Editing a nanobody against a Pontiella SET domain protein

The target is a SET domain-containing protein from Pontiella, possibly just one domain of it. The site spans an acidic loop, a neighbouring strand with a largely hydrophobic pocket beside it, and the C-terminal helix.

Target sequence: MPNMHKLEVRDSRIHGKGVYAIEPIDKGAKIGTYHGHRTEEDDTYVLWVTDEDGVEYGVNGYTNLKFLNHSCEPNAEFDGEELHALRAIDPGDEITFHYGNLFVEWLESEK

Starting nanobody: EVQLVESGGGLVQAGGSLRLSCAASGSIRNSLLRRWYRQAPGKQRELVASINSKGRTIYVDSVKGRFTISRDNAENTLYLQMNSLKPEDTAVYYCWDLSPSINAREYWGQGTQVTVSS

Predicted structure:
């Protein structure tokens, strides 16, 4: 399934592959949707989402957004399965979001 | 659904040994970080030992030299070998797992009681 904006996966300066904007994205704009198969099982590309009733489910992603990297100062955030820009994103910028405090704890444990 | 199940707790005399096991079910195969916590009556839950994906371990000072955390990735099982047990080790012991999902998720066991008598 396609995302709302044209994006590109390339080698990242952060880690491995990353997702990059190839057109301008305005602050607050919907960048795309984390498309995947619903699951109750965990895996590398699963995004955990809480629905409006407070029920948690996983989305095992299969599109370009699965390559999104972590940043402690991200330019995007998820609202459910939808990714939104926290600020204007220029073409060529890497799009990032915050993976959560537990991921940060894991990063510290790897030092 | 991922479940963590502890076993191996019980009553033991001071100076004795116990080995706790924590079996994980479901898709939690390449866990990023695994830990043991404990909670004694009237106290806050505290970290006991931690092991990361590369096998690096950390222990709270009160158990260093006595407890050993280890993992068996083939069996998807976490262990805590507890030697030279003291009454102050009496607590409910919980296993904990950090899964590899994109927005990382923690899992807790239900706990196993360890009671060390004098």
């Amino acid at each position: 399934m396609p995302n709302m904006h044209k994006l590109e996966v390339r080698d990242s300066r952060i880690h491995g592959k990353g997702v990059y904007a190839i057109e301008p994205i305005d602050k607050g704009a919907k960048i795309g949707t984390y498309h995947g198969h619903r699951t109750e099982e965990d895996d590398t590309y699963v995004l955990w989402v809480t629905d409006e009733d407070g029920v948690e489910y996983g989305v095992n992603g299969y599109t370009n957004l699965k390559f999104l990297n972590h940043s402690c100062e991200p330019n995007a955030e998820f609202d459910g399965e939808e990714l939104h820009a926290l600020r204007a994103i220029d073409p060529g910028d890497e799009i990032t979001f915050h993976y959560g405090n537990l991921f940060v704890e894991w990063l510290e444990s790897e030092k | 659904e991922v479940q963590l199940v502890e076993s191996g707790g019980g009553l033991v005399q001071a100076g004795g040994s116990l080995r706790l096991s924590c079996a994980a079910s479901g898709s939690i195969r390449n866990s990023l970080l695994r830990r043991w916590y404990r909670q004694a009556p009237g106290k806050q839950r505290e970290l006991v030992a931690s092991i990361n994906s590369k096998g690096r371990t950390i222990y709270v000072d009160s158990v260093k030299g006595r407890f050993t955390i280890s993992r068996d990735n083939a069996e998807n099982t976490l262990y805590l070998q507890m030697n030279s047990l003291k009454p102050e080790d009496t607590a409910v012991y919980y296993c904990w797992d950090l899964s590899p999902s994109i927005n990382a998720r923690e899992y807790w066991g239900q706990g196993t009681q360890v009671t060390v008598s004098s």

Numbering is sequential along each chain and follows no antibody scheme. Initially, the binder's CDR3 reaches the loop, strand and pocket, while all three CDRs touch the helix. The structures, and the direction of every change in binding, are computed and have not been checked by measurement. Each mutant is built on and compared with the template, meaning the best design so far.

1. The predicted affinity of L32F/N103K/Y107H, set against the template, comes out behind. In the template, binder Leu32 rests on target Trp106, binder Asn103 lies against target Leu47 and Trp48, and binder Tyr107 hydrogen-bonds to target Asp42. The mutant cannot be placed reliably, so the cause stays open.

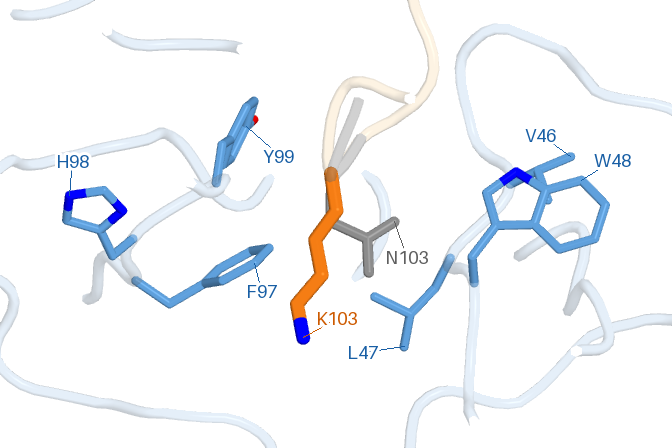
N103K near target Val46, Leu47, Trp48 and Phe97, with the old side chain gray, the new one orange and target residues blue. Here and below, any dashes link polar atoms that lie close in one sampled model; the description keeps to bonds found in a majority of the models.

2. What L98R/P100L produces is essentially unaltered predicted binding. Arg98 keeps the binder's contacts with target Leu102 and Trp106 and adds Phe103, while binder Leu100 meets target Asp42 and Asp43. Binder Ala104 loses target Phe103, so gains and losses may cancel. The template stays.

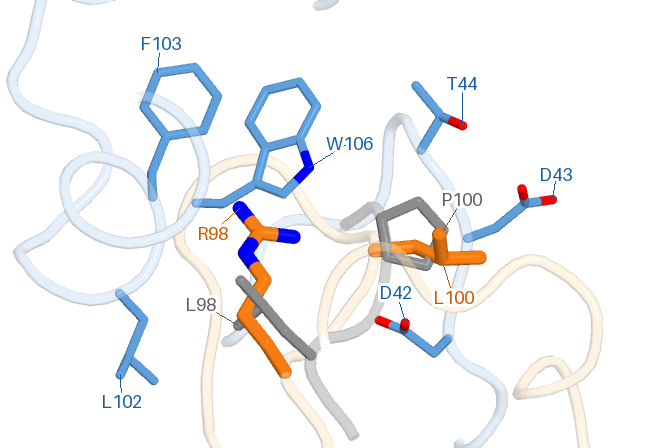
L98R and P100L with target Asp42, Asp43, Leu102, Phe103 and Trp106.

3. The prediction for S101R/R105V/E106W reads strongly affinity-reducing, and no dependable pose emerges. The binder gives up Ser101's hydrogen bonds to target Asp42 and Trp48, and Arg105's salt bridge to target Glu56. Arginine may also be too large for the serine's space.

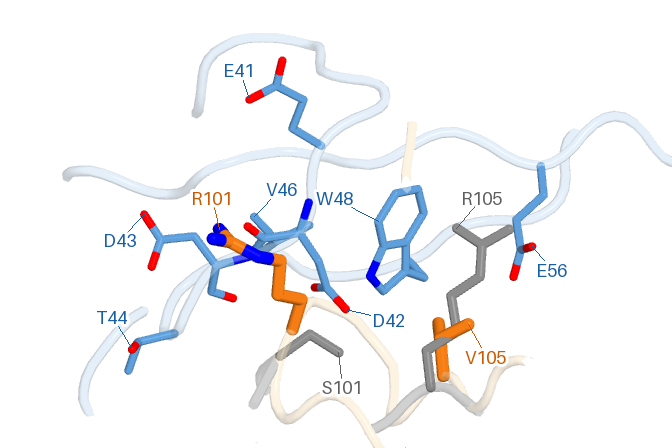
S101R and R105V laid onto the template's pose, with target Asp42, Val46, Trp48 and Glu56.

4. If P100L is applied alone, binding is expected to go up sharply. Binder Pro100 only grazed the acidic loop, whereas leucine settles against target Tyr99 and Phe103, plausibly burying aromatic surface. Binder Arg29 also engages target Asp42 and Asp43. This becomes the template, and the comparison suggests that L98R cancels the benefit in mutant 2.

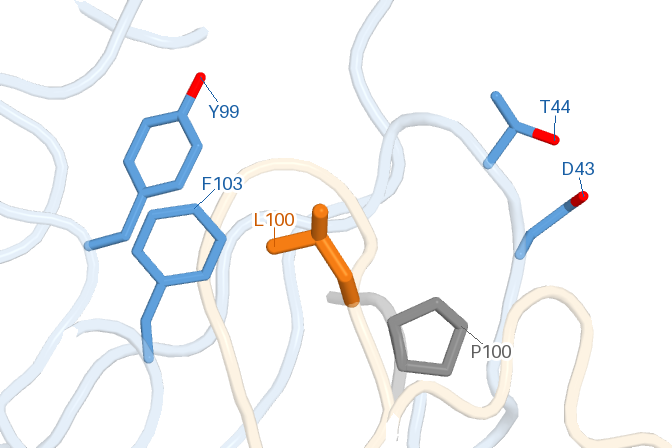
P100L with target Asp43, Thr44, Tyr99 and Phe103.

5. The computed affinity of L100A/I102L/R105T falls behind the template's. Binder Ala100 cannot reach the two aromatic rings, binder Leu102 stays in the pocket but loses target Lys66, and binder Thr105 keeps target Trp48 without the salt bridge to Glu56. Any of these losses could contribute.

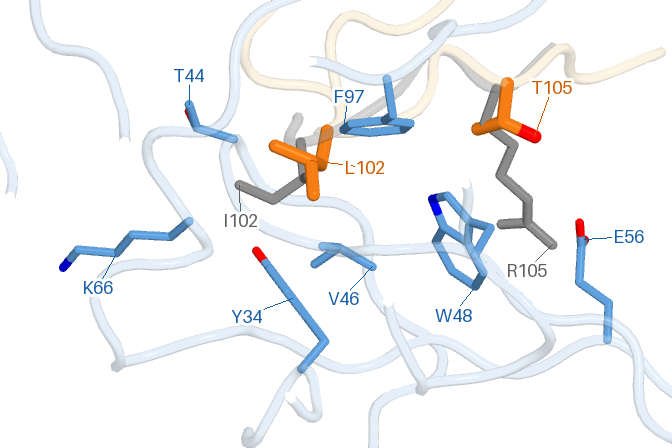
I102L and R105T with target Tyr34, Trp48, Glu56, Lys66 and Phe97.

6. What L100K/A104V yields is tighter predicted binding, and both edits join the template. Binder Lys100 still lies on target Tyr99 and Phe103, presumably through its long hydrocarbon stem. Binder Val104 keeps target Phe103 but loses a backbone hydrogen bond to Tyr99. The contacts do not clearly explain the gain.

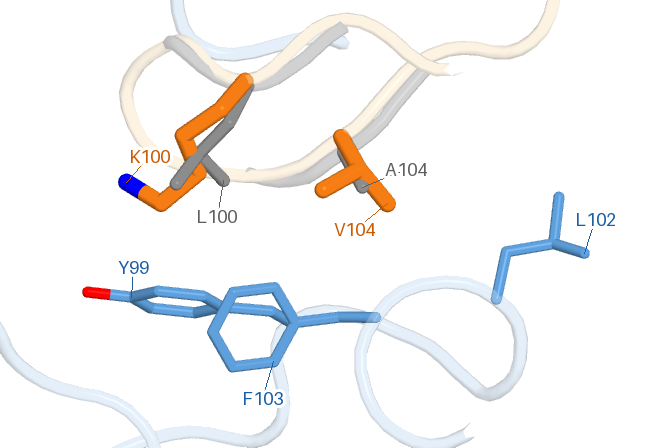
A104V and L100K with target Tyr99, Leu102 and Phe103.

7. R29Y/E106Y is predicted to be affinity-reducing. Binder Tyr29 gains a hydrogen bond to target Thr44 but forfeits arginine's salt bridge to target Asp43. Binder position 106 touches target Leu102 either way. Charge pairing may matter more on this acidic loop than added contact.

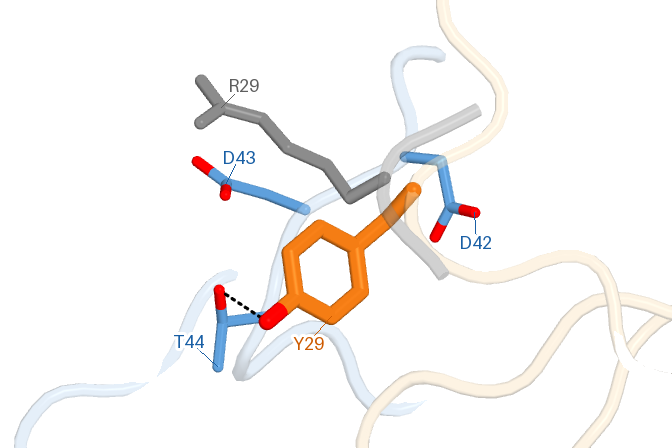
R29Y with target Asp42, Asp43 and Thr44.

8. With R29E/V104G applied, modelled binding goes down steeply. Binder Glu29 disengages from the acidic loop, probably through repulsion, and binder Gly104 has no side chain to offer target Phe103. Binder Lys100 also loses both its aromatic partners.

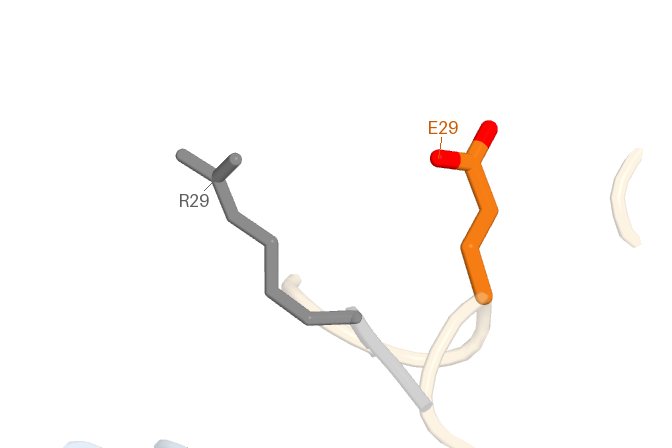
R29E, with the old binder laid onto the new pose and no target residue near enough to draw.

9. The predicted affinity of L32F/K54N comes out far behind. Binder Phe32 still touches target Trp106, but loses leucine's backbone hydrogen bond to it and the contact with target Phe103. Binder Asn54 reduces a salt bridge with target Glu110 to a hydrogen bond. Both may loosen the hold on the helix.

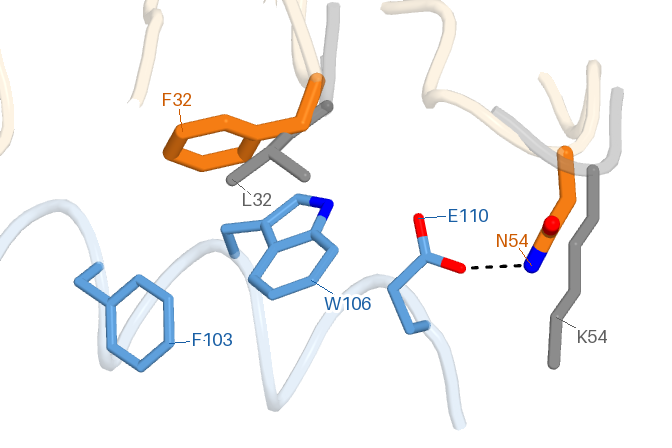
L32F and K54N with target Phe103, Trp106 and Glu110.

10. What N52D/K100G produces is much weaker computed binding. Binder Asp52 puts a negative charge beside target Glu110, where asparagine made a hydrogen bond, and binder Gly100 abandons target Tyr99 and Phe103. Repulsion and lost packing are both plausible causes.

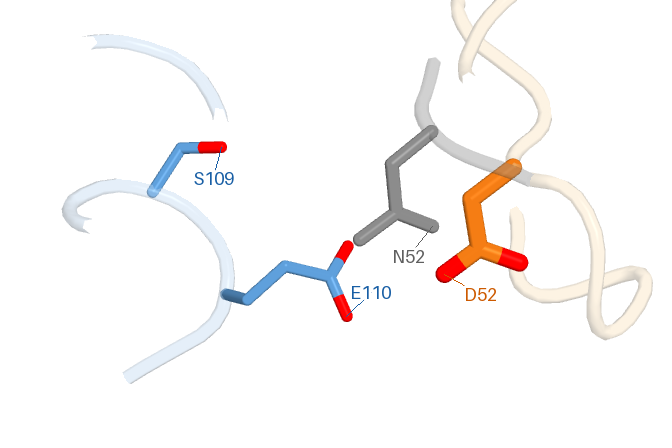
N52D with target Ser109 and Glu110.

11. The prediction for S27Y/V104F is strongly affinity-reducing. Binder position 27 only brushes target Asp42, before and after. Binder Phe104 spreads across target Tyr99, Leu102, Phe103 and Trp106, but binder Leu32 and Trp96 lose helix contacts. The larger ring may gain its place by displacing its neighbours.

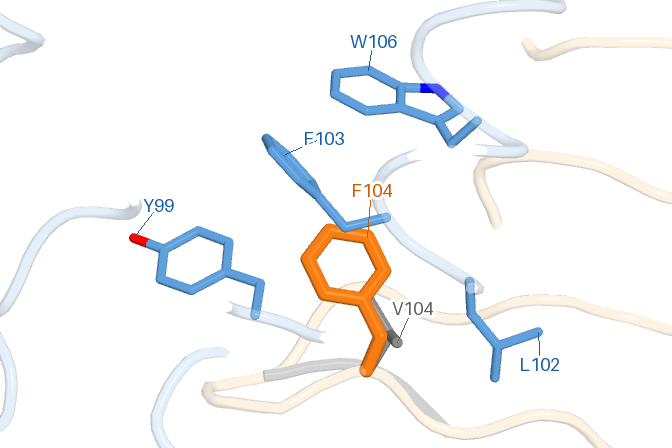
V104F with target Tyr99, Leu102, Phe103 and Trp106.

12. If I28K/L98R/K100T is applied, binding is expected to drop sharply. There is no trustworthy pose to inspect. Binder Ile28 was peripheral, so likelier causes are putting a charge against target Leu102 and shortening the side chain that reached target Tyr99 and Phe103.

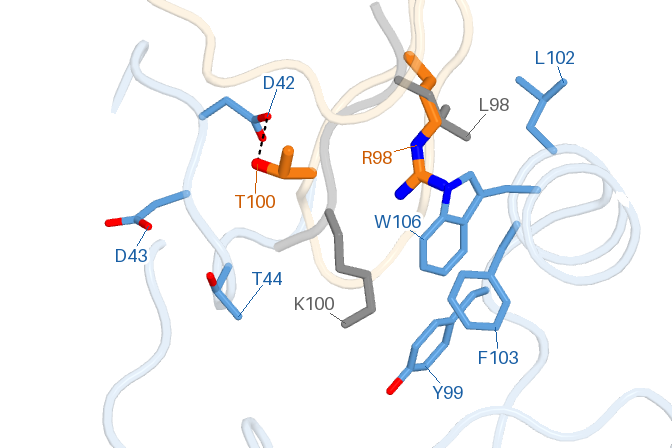
K100T and L98R with target Tyr99, Leu102, Phe103 and Trp106.

13. The modelled affinity of I28T/R29E trails the template's. Neither new residue holds a steady contact, the salt bridge to target Asp43 disappears, and binder Ser99 loses its hydrogen bond to target Asp42. Again, glutamate looks ill suited to an acidic loop.

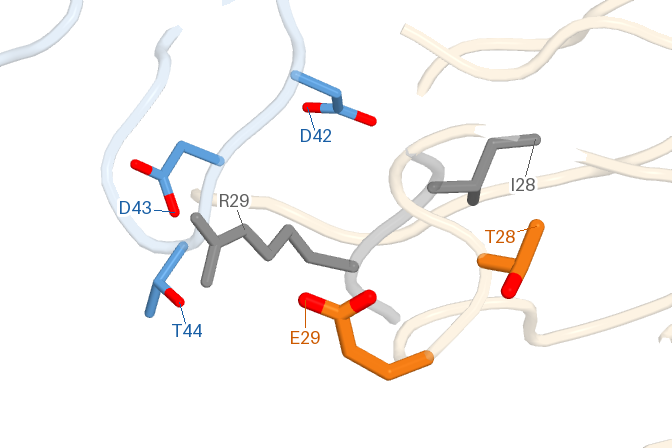
R29E and I28T with target Asp42, Asp43 and Thr44.

14. What L32I/N52T/S101R gives is far weaker predicted binding, with no reliable placement. In the template, binder Leu32 and Asn52 hold the helix, while binder Ser101 sits against target Val46 and Trp48. As in mutant 3, crowding by arginine is a suspect, though it is not isolated.

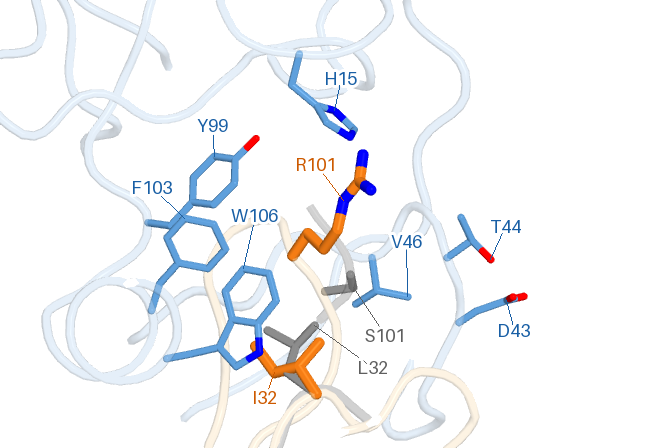
S101R and L32I laid onto the template's pose, with target Thr44, Val46, Phe103 and Trp106.

15. K100R/S101G is computed to be roughly affinity-neutral, so the template stays. Binder Arg100 keeps target Phe103 and hydrogen-bonds to Tyr99, while binder Gly101 drops serine's hydrogen bonds to target Val46 and Trp48. Small size may matter more than those bonds, unless the arginine compensates.

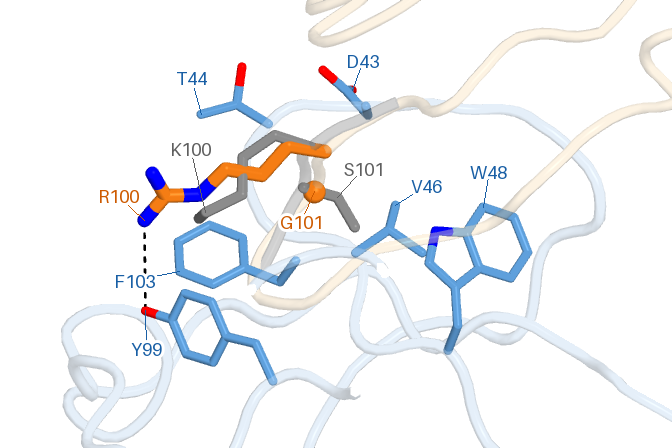
S101G and K100R with target Val46, Trp48, Tyr99 and Phe103.

16. Apply K100W/S101I and predicted binding falls a long way. The pose is uncertain, so the new contacts are unknown. A bulky ring replacing flexible lysine, next to a branched residue replacing serine, may overfill the space between the target's strand and aromatic patch.

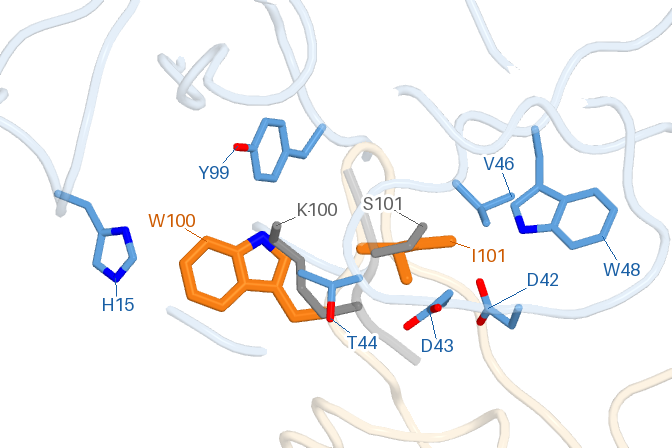
S101I and K100W with target Asp42, Val46, Trp48 and Tyr99.

17. The predicted affinity of L32I/R34Q/I102M comes out ahead, and all three edits are kept. Binder Met102 retains isoleucine's pocket contacts and adds target Leu68 and a backbone hydrogen bond with target Thr44. Binder Ile32 keeps target Trp106 but loses Phe103, and binder position 34 has no steady contact either way. Binder Asn52 and Ser53 gain hydrogen bonds to the helix. Flexible methionine may fill the pocket better, but no edit can be credited alone.

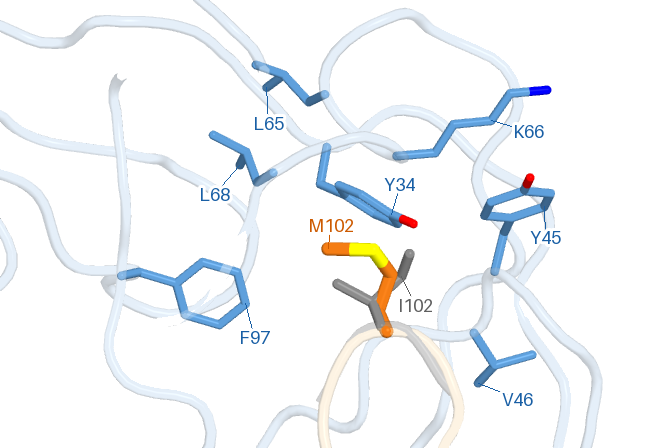
I102M with target Tyr34, Tyr45, Val46, Lys66, Leu68 and Phe97.

Mutant 17 is the best design overall. It carries L32I, R34Q, P100K, I102M and A104V, and is predicted to bind far better than the start.

Final sequence: EVQLVESGGGLVQAGGSLRLSCAASGSIRNSILQRWYRQAPGKQRELVASINSKGRTIYVDSVKGRFTISRDNAENTLYLQMNSLKPEDTAVYYCWDLSKSMNVREYWGQGTQVTVSS

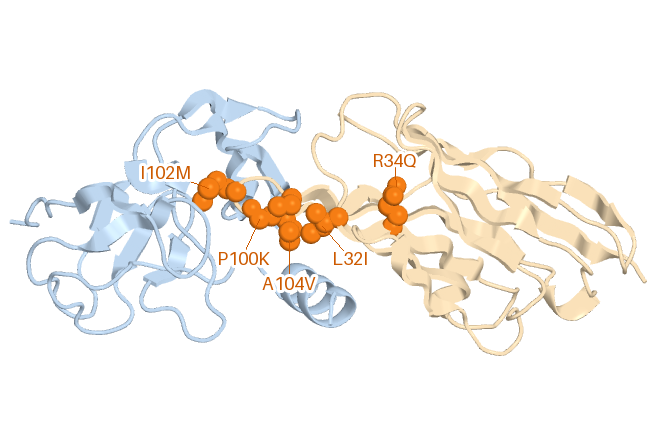
The final complex, with the target pale blue, the binder pale orange and side chains that differ from the start as orange spheres.

The predictions favor an interface carried by the binder's CDR3. Position 100 suits leucine or a long, flexible side chain that reaches target Tyr99 and Phe103. This is the firmest lesson, since only P100L is tested alone. Around it, the favored binder has leucine at 98, a small residue at 101, a pocket-filling methionine or isoleucine at 102, asparagine at 103 against the strand, a modest hydrophobic residue at 104, and Arg105 paired with target Glu56.

On the flanks, the predictions favor binder Arg29 at the acidic loop, an aliphatic residue at binder position 32 against target Trp106, and hydrogen-bond donors or positive charge in CDR2 facing target Glu110. They argue against acids at binder positions 29 and 52, arginine at 98, bulk at 101, phenylalanine at 32 or 104, and glycine at 100 or 104, although most of these warnings rest on mutants with several edits.